# A minibinder for a bacterial zinc-finger domain-containing protein

Target sequence: MLLKPSDLKMLVQATLVTREQEIGCDTCLDRVAAYAEVHLAGLPTPEALRLVEEHLAICGECQEEFAALAAALDEGAR

Starting binder, 90 residues: MFRRLLELFERLARIAERYPSERLANFAAYARIFRRVVGSGKASEETLRRLARLTLRMAKRAFASNYEALTEEERREAEEAMREAERLLN

Predicted structure:
């Protein structure tokens, strides 16, 4: 199947729409405290925080932030 | 110093709770966590310093993003509280 210029533009736009279902570090950090409270309370992850959970699985910087927050909560809970 | 930091963060959180902003709500969650961890009496000084620096960073982000929504008095109160918290953590 040959790609025309209009097909390429459509494919790029479809990729951008798909990327709207992923969050960046800023958005993750804006939500990570809420996620940590839900996660450490043993509650199911709400759909609104699913993208935070997915981002933490692939981003080392945000995972370190979550780990520091979780460690503080664990120390306080002993 | 950590009890003073808690007072400052709680002052900021009371302002933050007046506004429907995700970033302000995130900061308020950090302040609640700081209160819990400080109140436990069990966290190390290193852990408390790390958490306090993070909480202050979240406050700075949240209040900068929502500066225009605040009253003049709220802006002054927030700036004073963040400045004192930064001084204590320096």
């Amino acid at each position: 199947m040959l790609l025309k210029p209009s097909d390429l533009k459509m494919l790029v736009q479809a990729t951008l729409v798909t990327r709207e279902q992923e969050i960046g570090c800023d958005t993750c950090l804006d939500r990570v405290a809420a996620y940590a409270e839900v996660h450490l309370a043993g509650l199911p992850t709400p759909e609104a925080l699913r993208l935070v959970e997915e981002h933490l699985a692939i981003c080392g910087e945000c995972q370190e932030e979550f780990a520091a927050l979780a460690a503080a909560l664990d120390e306080g809970a002993r | 110093m950590f009890r003073r930091l808690l007072e400052l963060f709680e002052r900021l959180a009371r302002i933050a709770e007046r506004y429907p902003s995700e970033r302000l709500a995130n900061f308020a969650a950090y302040a609640r966590i700081f209160r819990r961890v400080v109140g436990s009496g069990k966290a190390s000084e290193e852990t408390l310093r790390r958490l306090a620096r993070l909480t202050l960073r979240m406050a700075k982000r949240a209040f900068a993003s929502n500066y225009e929504a605040l009253t003049e008095e709220e802006r002054r109160e927030a700036e004073e509280a963040m400045r004192e918290a930064e001084r204590l953590l320096n």

The site on this bacterial zinc-finger domain-containing protein is mostly helical and spans two stretches, D26 to E37 and E65 to R78. Acidic target residues such as D30, E37 and E65 accompany nonpolar ones such as L29, L69 and L73. The binder meets them with helix 2, helix 3 and the loop between. Every structure and outcome here comes from computation, not from a measured structure or affinity. Each variant is compared with the parent, meaning the best design up to that point.

## Helix 2 and target residues D26 to E37

The first variant, N to H at position 26, is predicted to reduce affinity. Binder N26 hydrogen-bonds to the backbone of target L29 and rests against target D30. The histidine variant cannot be placed reliably on the target, so its contacts are unknown.

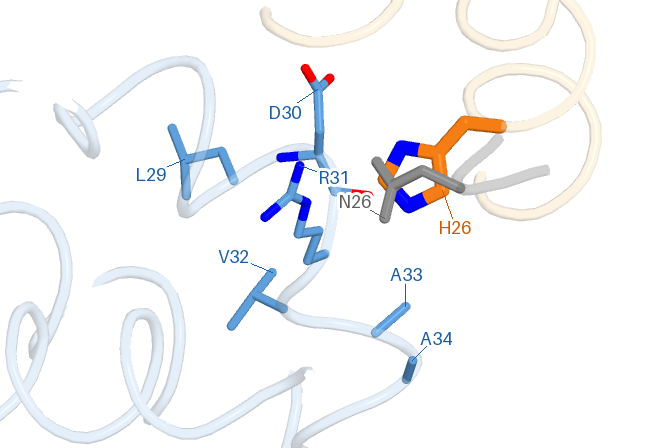
N to H at position 26 near target L29 and D30, with the old side chain gray, the new one orange and target residues blue. Here and below, any dashes link polar atoms that lie close in one sampled model; a bond that most other predictions lack is treated as absent in the text.

The binder bearing R to Y at position 23 is predicted to engage the target far less tightly than the parent. Binder R23 lies against target D30 and forms a salt bridge with it. Neutral tyrosine cannot supply that charge pairing, a plausible cause, although this variant also lacks a trustworthy pose.

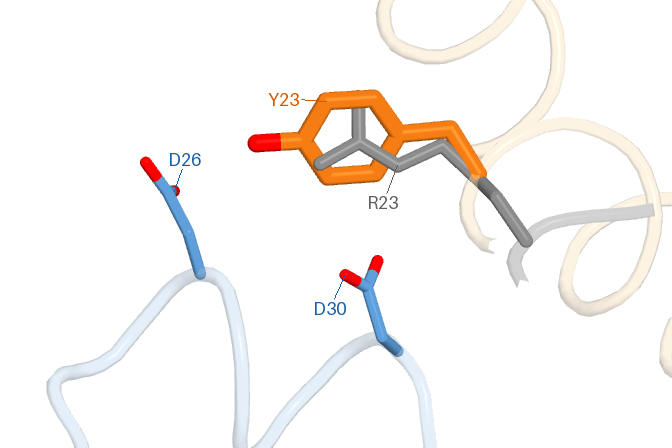
R to Y at position 23, with target D26 and D30.

The variant with A to D at position 29 is expected to bind more strongly, and becomes the parent. The alanine only grazes target A33 and E37, and the aspartate only grazes A33. These contacts do not explain the gain.

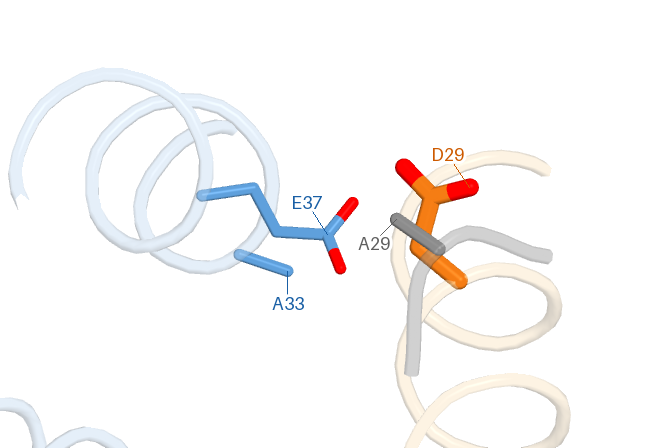
A to D at position 29, with target A33 and E37.

With N to H at position 26, now on the new parent, the binder appears in the model to hold far less tightly. Histidine keeps the backbone bond to target L29, adds one to D30 and presses on R31. However, binder E22 loses its packing and salt bridge with target R31, and binder Y30 leaves target V32. The ring seems to gain contacts at its neighbors' expense.

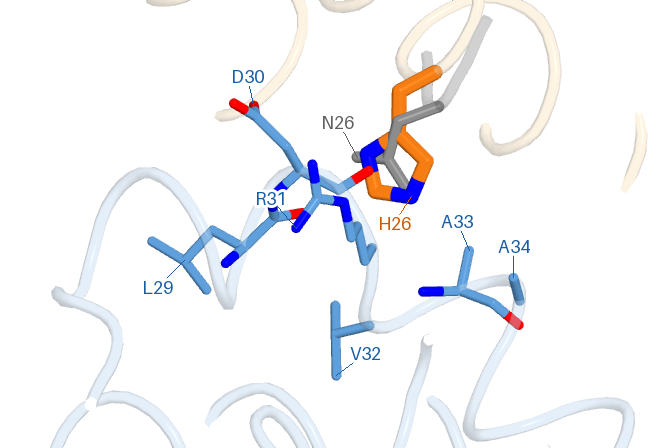
N to H at position 26, with target L29, D30 and R31.

## Helix 3 and the loop before it

The model suggests that K to A at position 42 leaves affinity about where it was, so the parent stays. Alanine still touches target R78 but gives up the lysine's hydrogen bond to that residue's backbone. This loop bond appears dispensable.

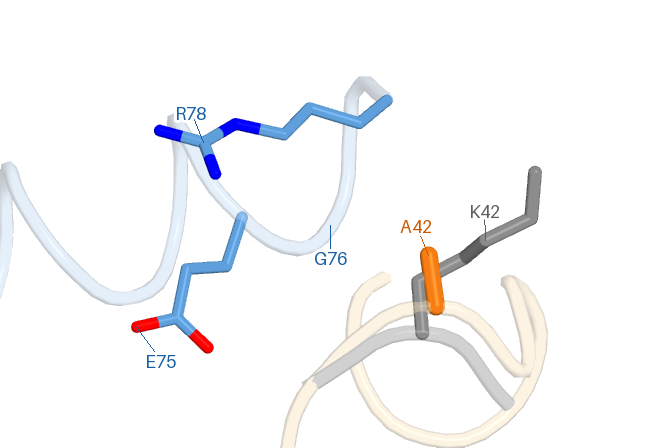
K to A at position 42, with target E75, G76 and R78.

Replacing M with H at position 58 is predicted to enhance affinity, and is carried forward. Methionine barely reaches target L29, whereas histidine settles against it. The compact, flat ring probably covers this leucine better.

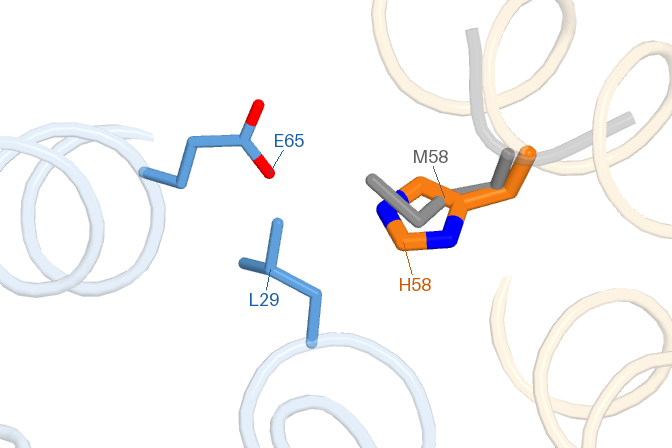
M to H at position 58, with target L29 and E65.

The binder bearing L to Q at position 54 is computed to engage the target more tightly, and becomes the parent. Leucine merely leans on target E65. Glutamine keeps that contact and hydrogen-bonds to both its side chain and its backbone, while binder Y30 also gains a bond to E65. An amide likely suits this carboxylate better than a hydrocarbon does.

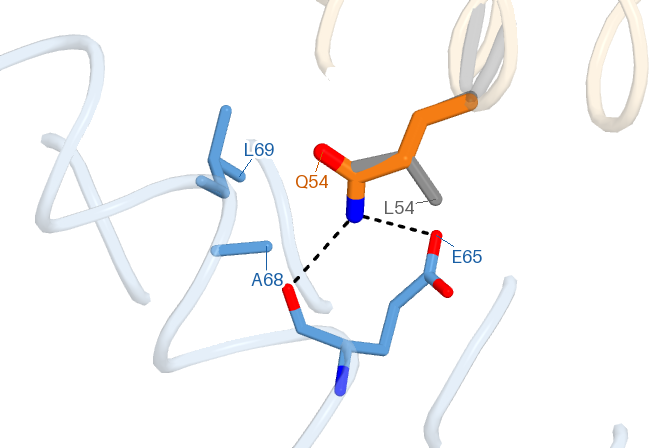
L to Q at position 54, with target E65, A68 and L69.

The variant with A to V at position 43 is predicted to bind less strongly. Valine packs against target E75, which alanine only brushes, but the bond from binder Y30 to target E65 disappears. Extra bulk in the loop may shift how the binder sits.

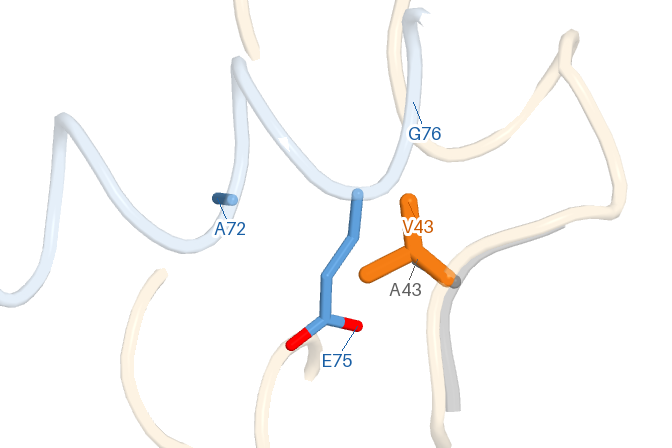
A to V at position 43, with target A72, E75 and G76.

With H to Y at position 58, modelled binding is much weaker. In the parent, H58 both touches target L29 and hydrogen-bonds to target E65. Tyrosine keeps only the bond, and E65 loses its bond from binder Y30 and its packing with binder Q54. The longer ring seems a poor fit for this cluster.

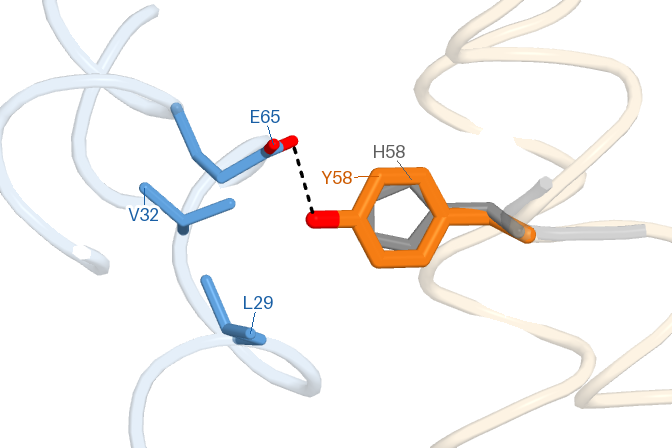
H to Y at position 58, with target L29, V32 and E65.

## The flanks of the site and helix 4

The model suggests that R to L at position 23 leaves affinity far lower. Leucine still lies against target D30 but cannot form the salt bridge, and binder E22 stops packing on target R31. Together with the tyrosine result, this suggests that the positive charge matters here.

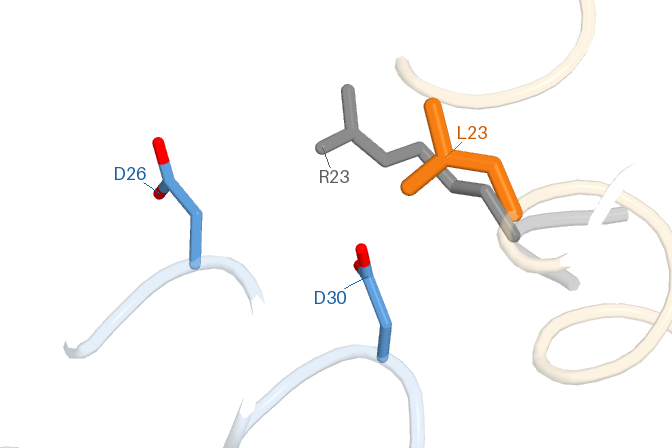
R to L at position 23, with target D26 and D30.

Replacing A with R at position 43 is predicted to reduce affinity sharply. Arginine trades a faint contact with target E75 for a hydrogen bond to the backbone of target A72. Meanwhile, binder S40 leaves target G76, binder K42 loses its bond to target R78, and binder Y30 loses its bond to target E65. As with valine, a larger residue seems to unsettle the fit.

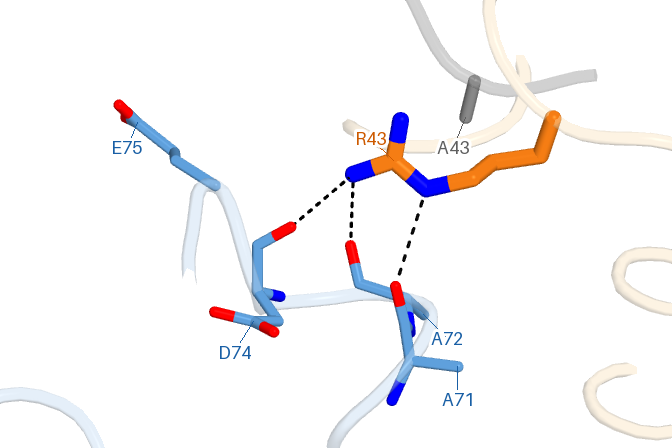
A to R at position 43, with target A72, D74 and E75.

The binder bearing A to L at position 81 and M to L at position 82 is expected to engage the target about as tightly as the parent, which is retained. Both positions lie in helix 4 and make no lasting target contact before or after.

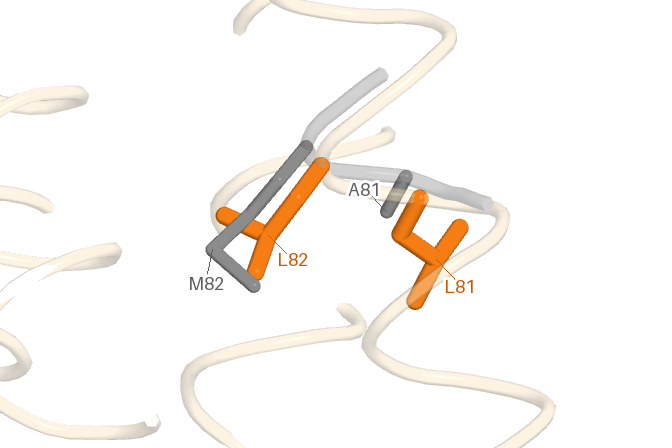
A to L at position 81 and M to L at position 82, with no target residue near enough to draw.

The variant with V to L at position 37 is predicted to bind less strongly. Valine skims target A72, L73 and G76, while leucine presses on A72 and G76. Binder S44 gains a hydrogen bond to target E75, but binder S40 loses G76. The longer side chain may displace its neighbor.

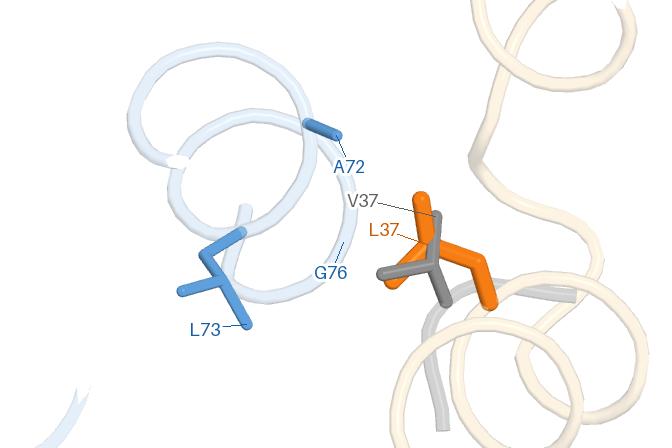
V to L at position 37, with target A72, L73 and G76.

With K to E at position 42, the binder appears in the model to hold about as tightly, and the parent is unchanged. Like alanine, glutamate touches target R78 without the backbone bond. It forms no salt bridge with that arginine, and charge seems to matter little here.

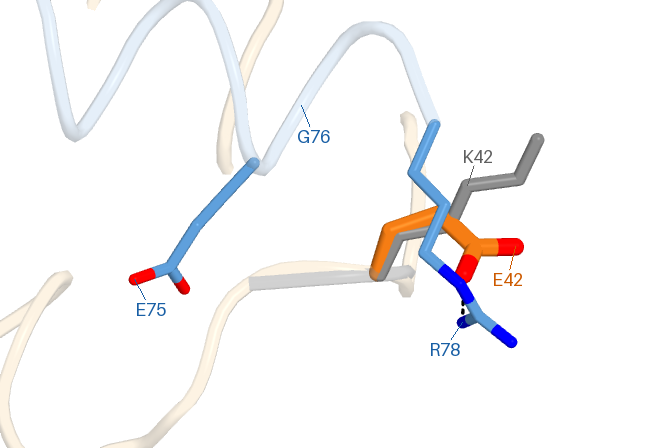
K to E at position 42, with target E75, G76 and R78.

## The middle of the interface and its surroundings

The model suggests that L to F at position 51 lowers affinity. Phenylalanine keeps the leucine's contact with target A72 and also reaches target L69, but binder Y30 loses its bond to target E65. Since Y30 also rests on L69, the new ring may crowd it.

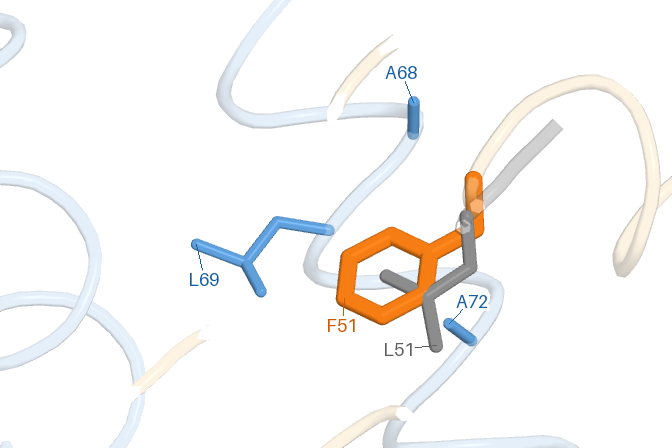
L to F at position 51, with target A68, L69 and A72.

Replacing I with R at position 33 is predicted to reduce affinity. Isoleucine packs against target E37, L69 and L73. Arginine forms a salt bridge with E37 and keeps L73, but gives up L69. Binder N26 also loses its bonds to the backbone of target L29 and A33, and binder Y30 leaves target V32. Binder R32 and R36 already pair with E37, so nonpolar packing is probably worth more here than another charge.

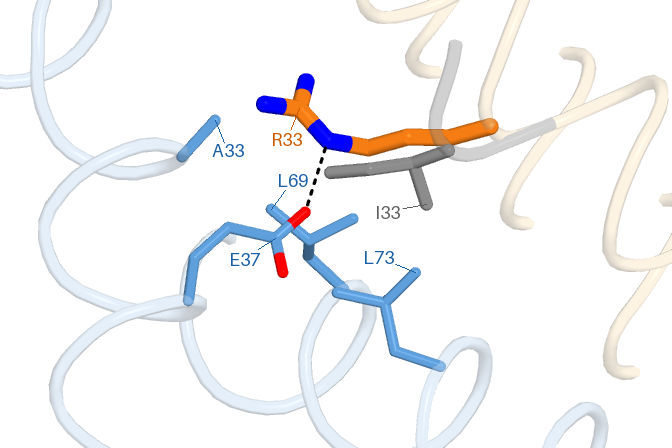
I to R at position 33, with target E37, L69 and L73.

The binder bearing N to W at position 26 is computed to engage the target far less tightly. Tryptophan spreads over target D30, R31 and A34 but drops the asparagine's backbone bonds. Binder Y30, I33 and Q54 pick up other contacts, yet Y30 loses target V32 and E65, and binder E22 no longer packs on target R31. As with histidine, a ring here seems to disturb the surrounding fit.

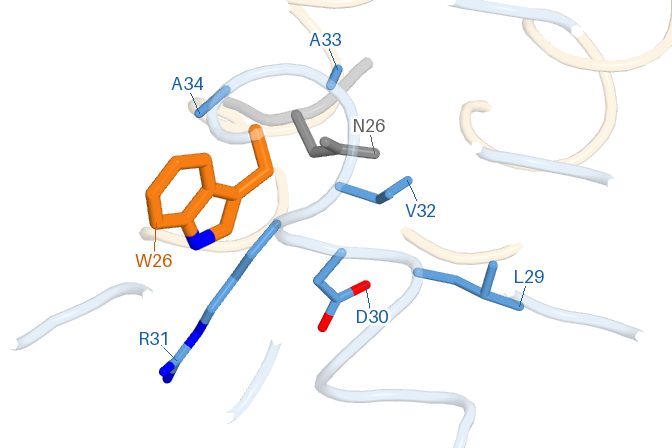
N to W at position 26, with target D30, R31 and A34.

The variant with S to K at position 44 and H to R at position 58 is predicted to bind much less strongly. Lysine keeps the binder's backbone bond to target E75 and adds packing there. Arginine still touches target L29 but loses the bond to target E65, and binder N26 loses its bond to target A33. Neither replacement can be blamed individually.

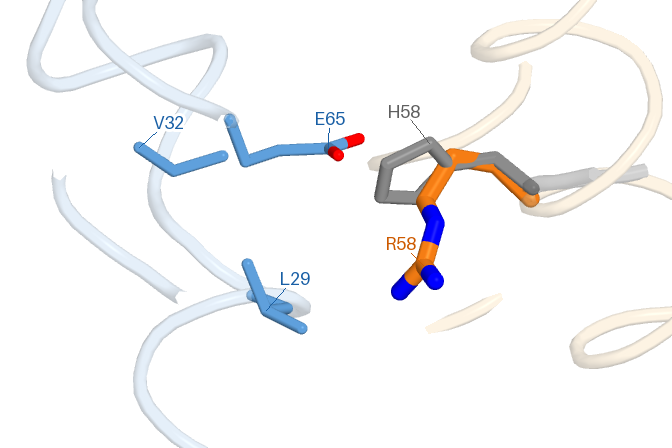
H to R at position 58, with target L29, V32 and E65.

With V to L at position 38 and R to V at position 49, the binder appears in the model to hold more tightly, and both are kept. Neither position, in helix 2 or helix 3, touches the target steadily before or after. The contacts leave the gain unexplained, and it cannot be assigned to either replacement.

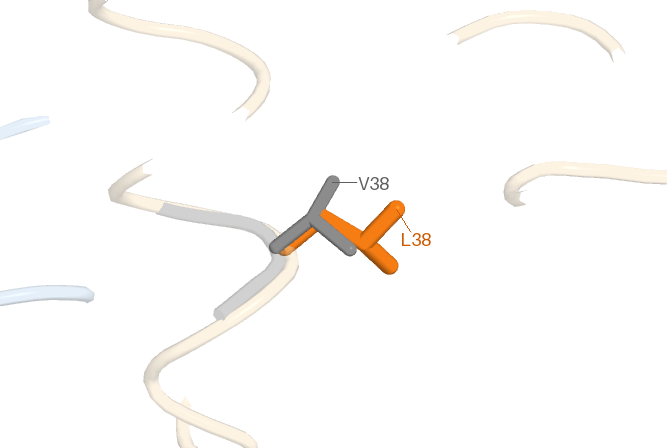
V to L at position 38, with no target residue near enough to draw.

## The whole interface

That variant is the best design overall, with a confidently modelled interface and predicted binding far stronger than the starting binder's. It carries D29, L38, V49, Q54 and H58.

Final binder: MFRRLLELFERLARIAERYPSERLANFADYARIFRRVLGSGKASEETLVRLARQTLRHAKRAFASNYEALTEEERREAEEAMREAERLLN

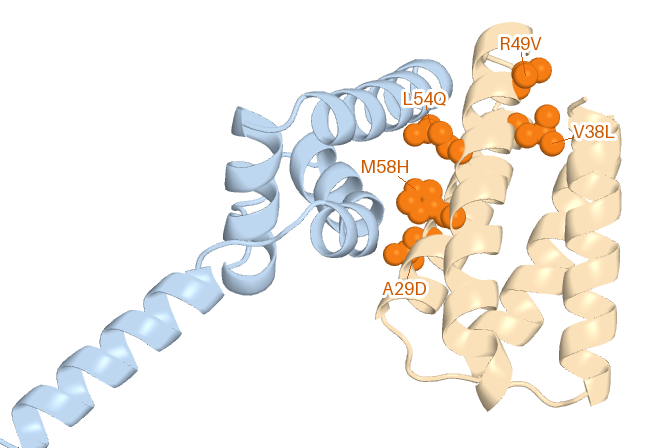
The final complex, with the target pale blue, the binder pale orange and side chains that differ from the start as orange spheres.

The predictions favor a binder that combines nonpolar packing with polar partners for the target's acidic residues. They favor arginine at binder position 23 for target D30, and a small amide at 26 for the target backbone. Around target E65 they favor hydrogen-bond donors that also pack well: glutamine at 54 and histidine at 58, alongside binder Y30. Against target L69, A72 and L73 they favor moderate aliphatic side chains, namely binder I33, V37 and L51. Binder E22, R32, R36, R57 and R61 supply further salt bridges, though none is tested by replacement.

Position 42 tolerates alanine or glutamate. The predictions disfavor uncharged residues at 23, rings at 26, arginine at 33, tyrosine at 58 and extra bulk at 37, 43 or 51. Against this target, they rarely favor a new contact that costs the binder ones it already has.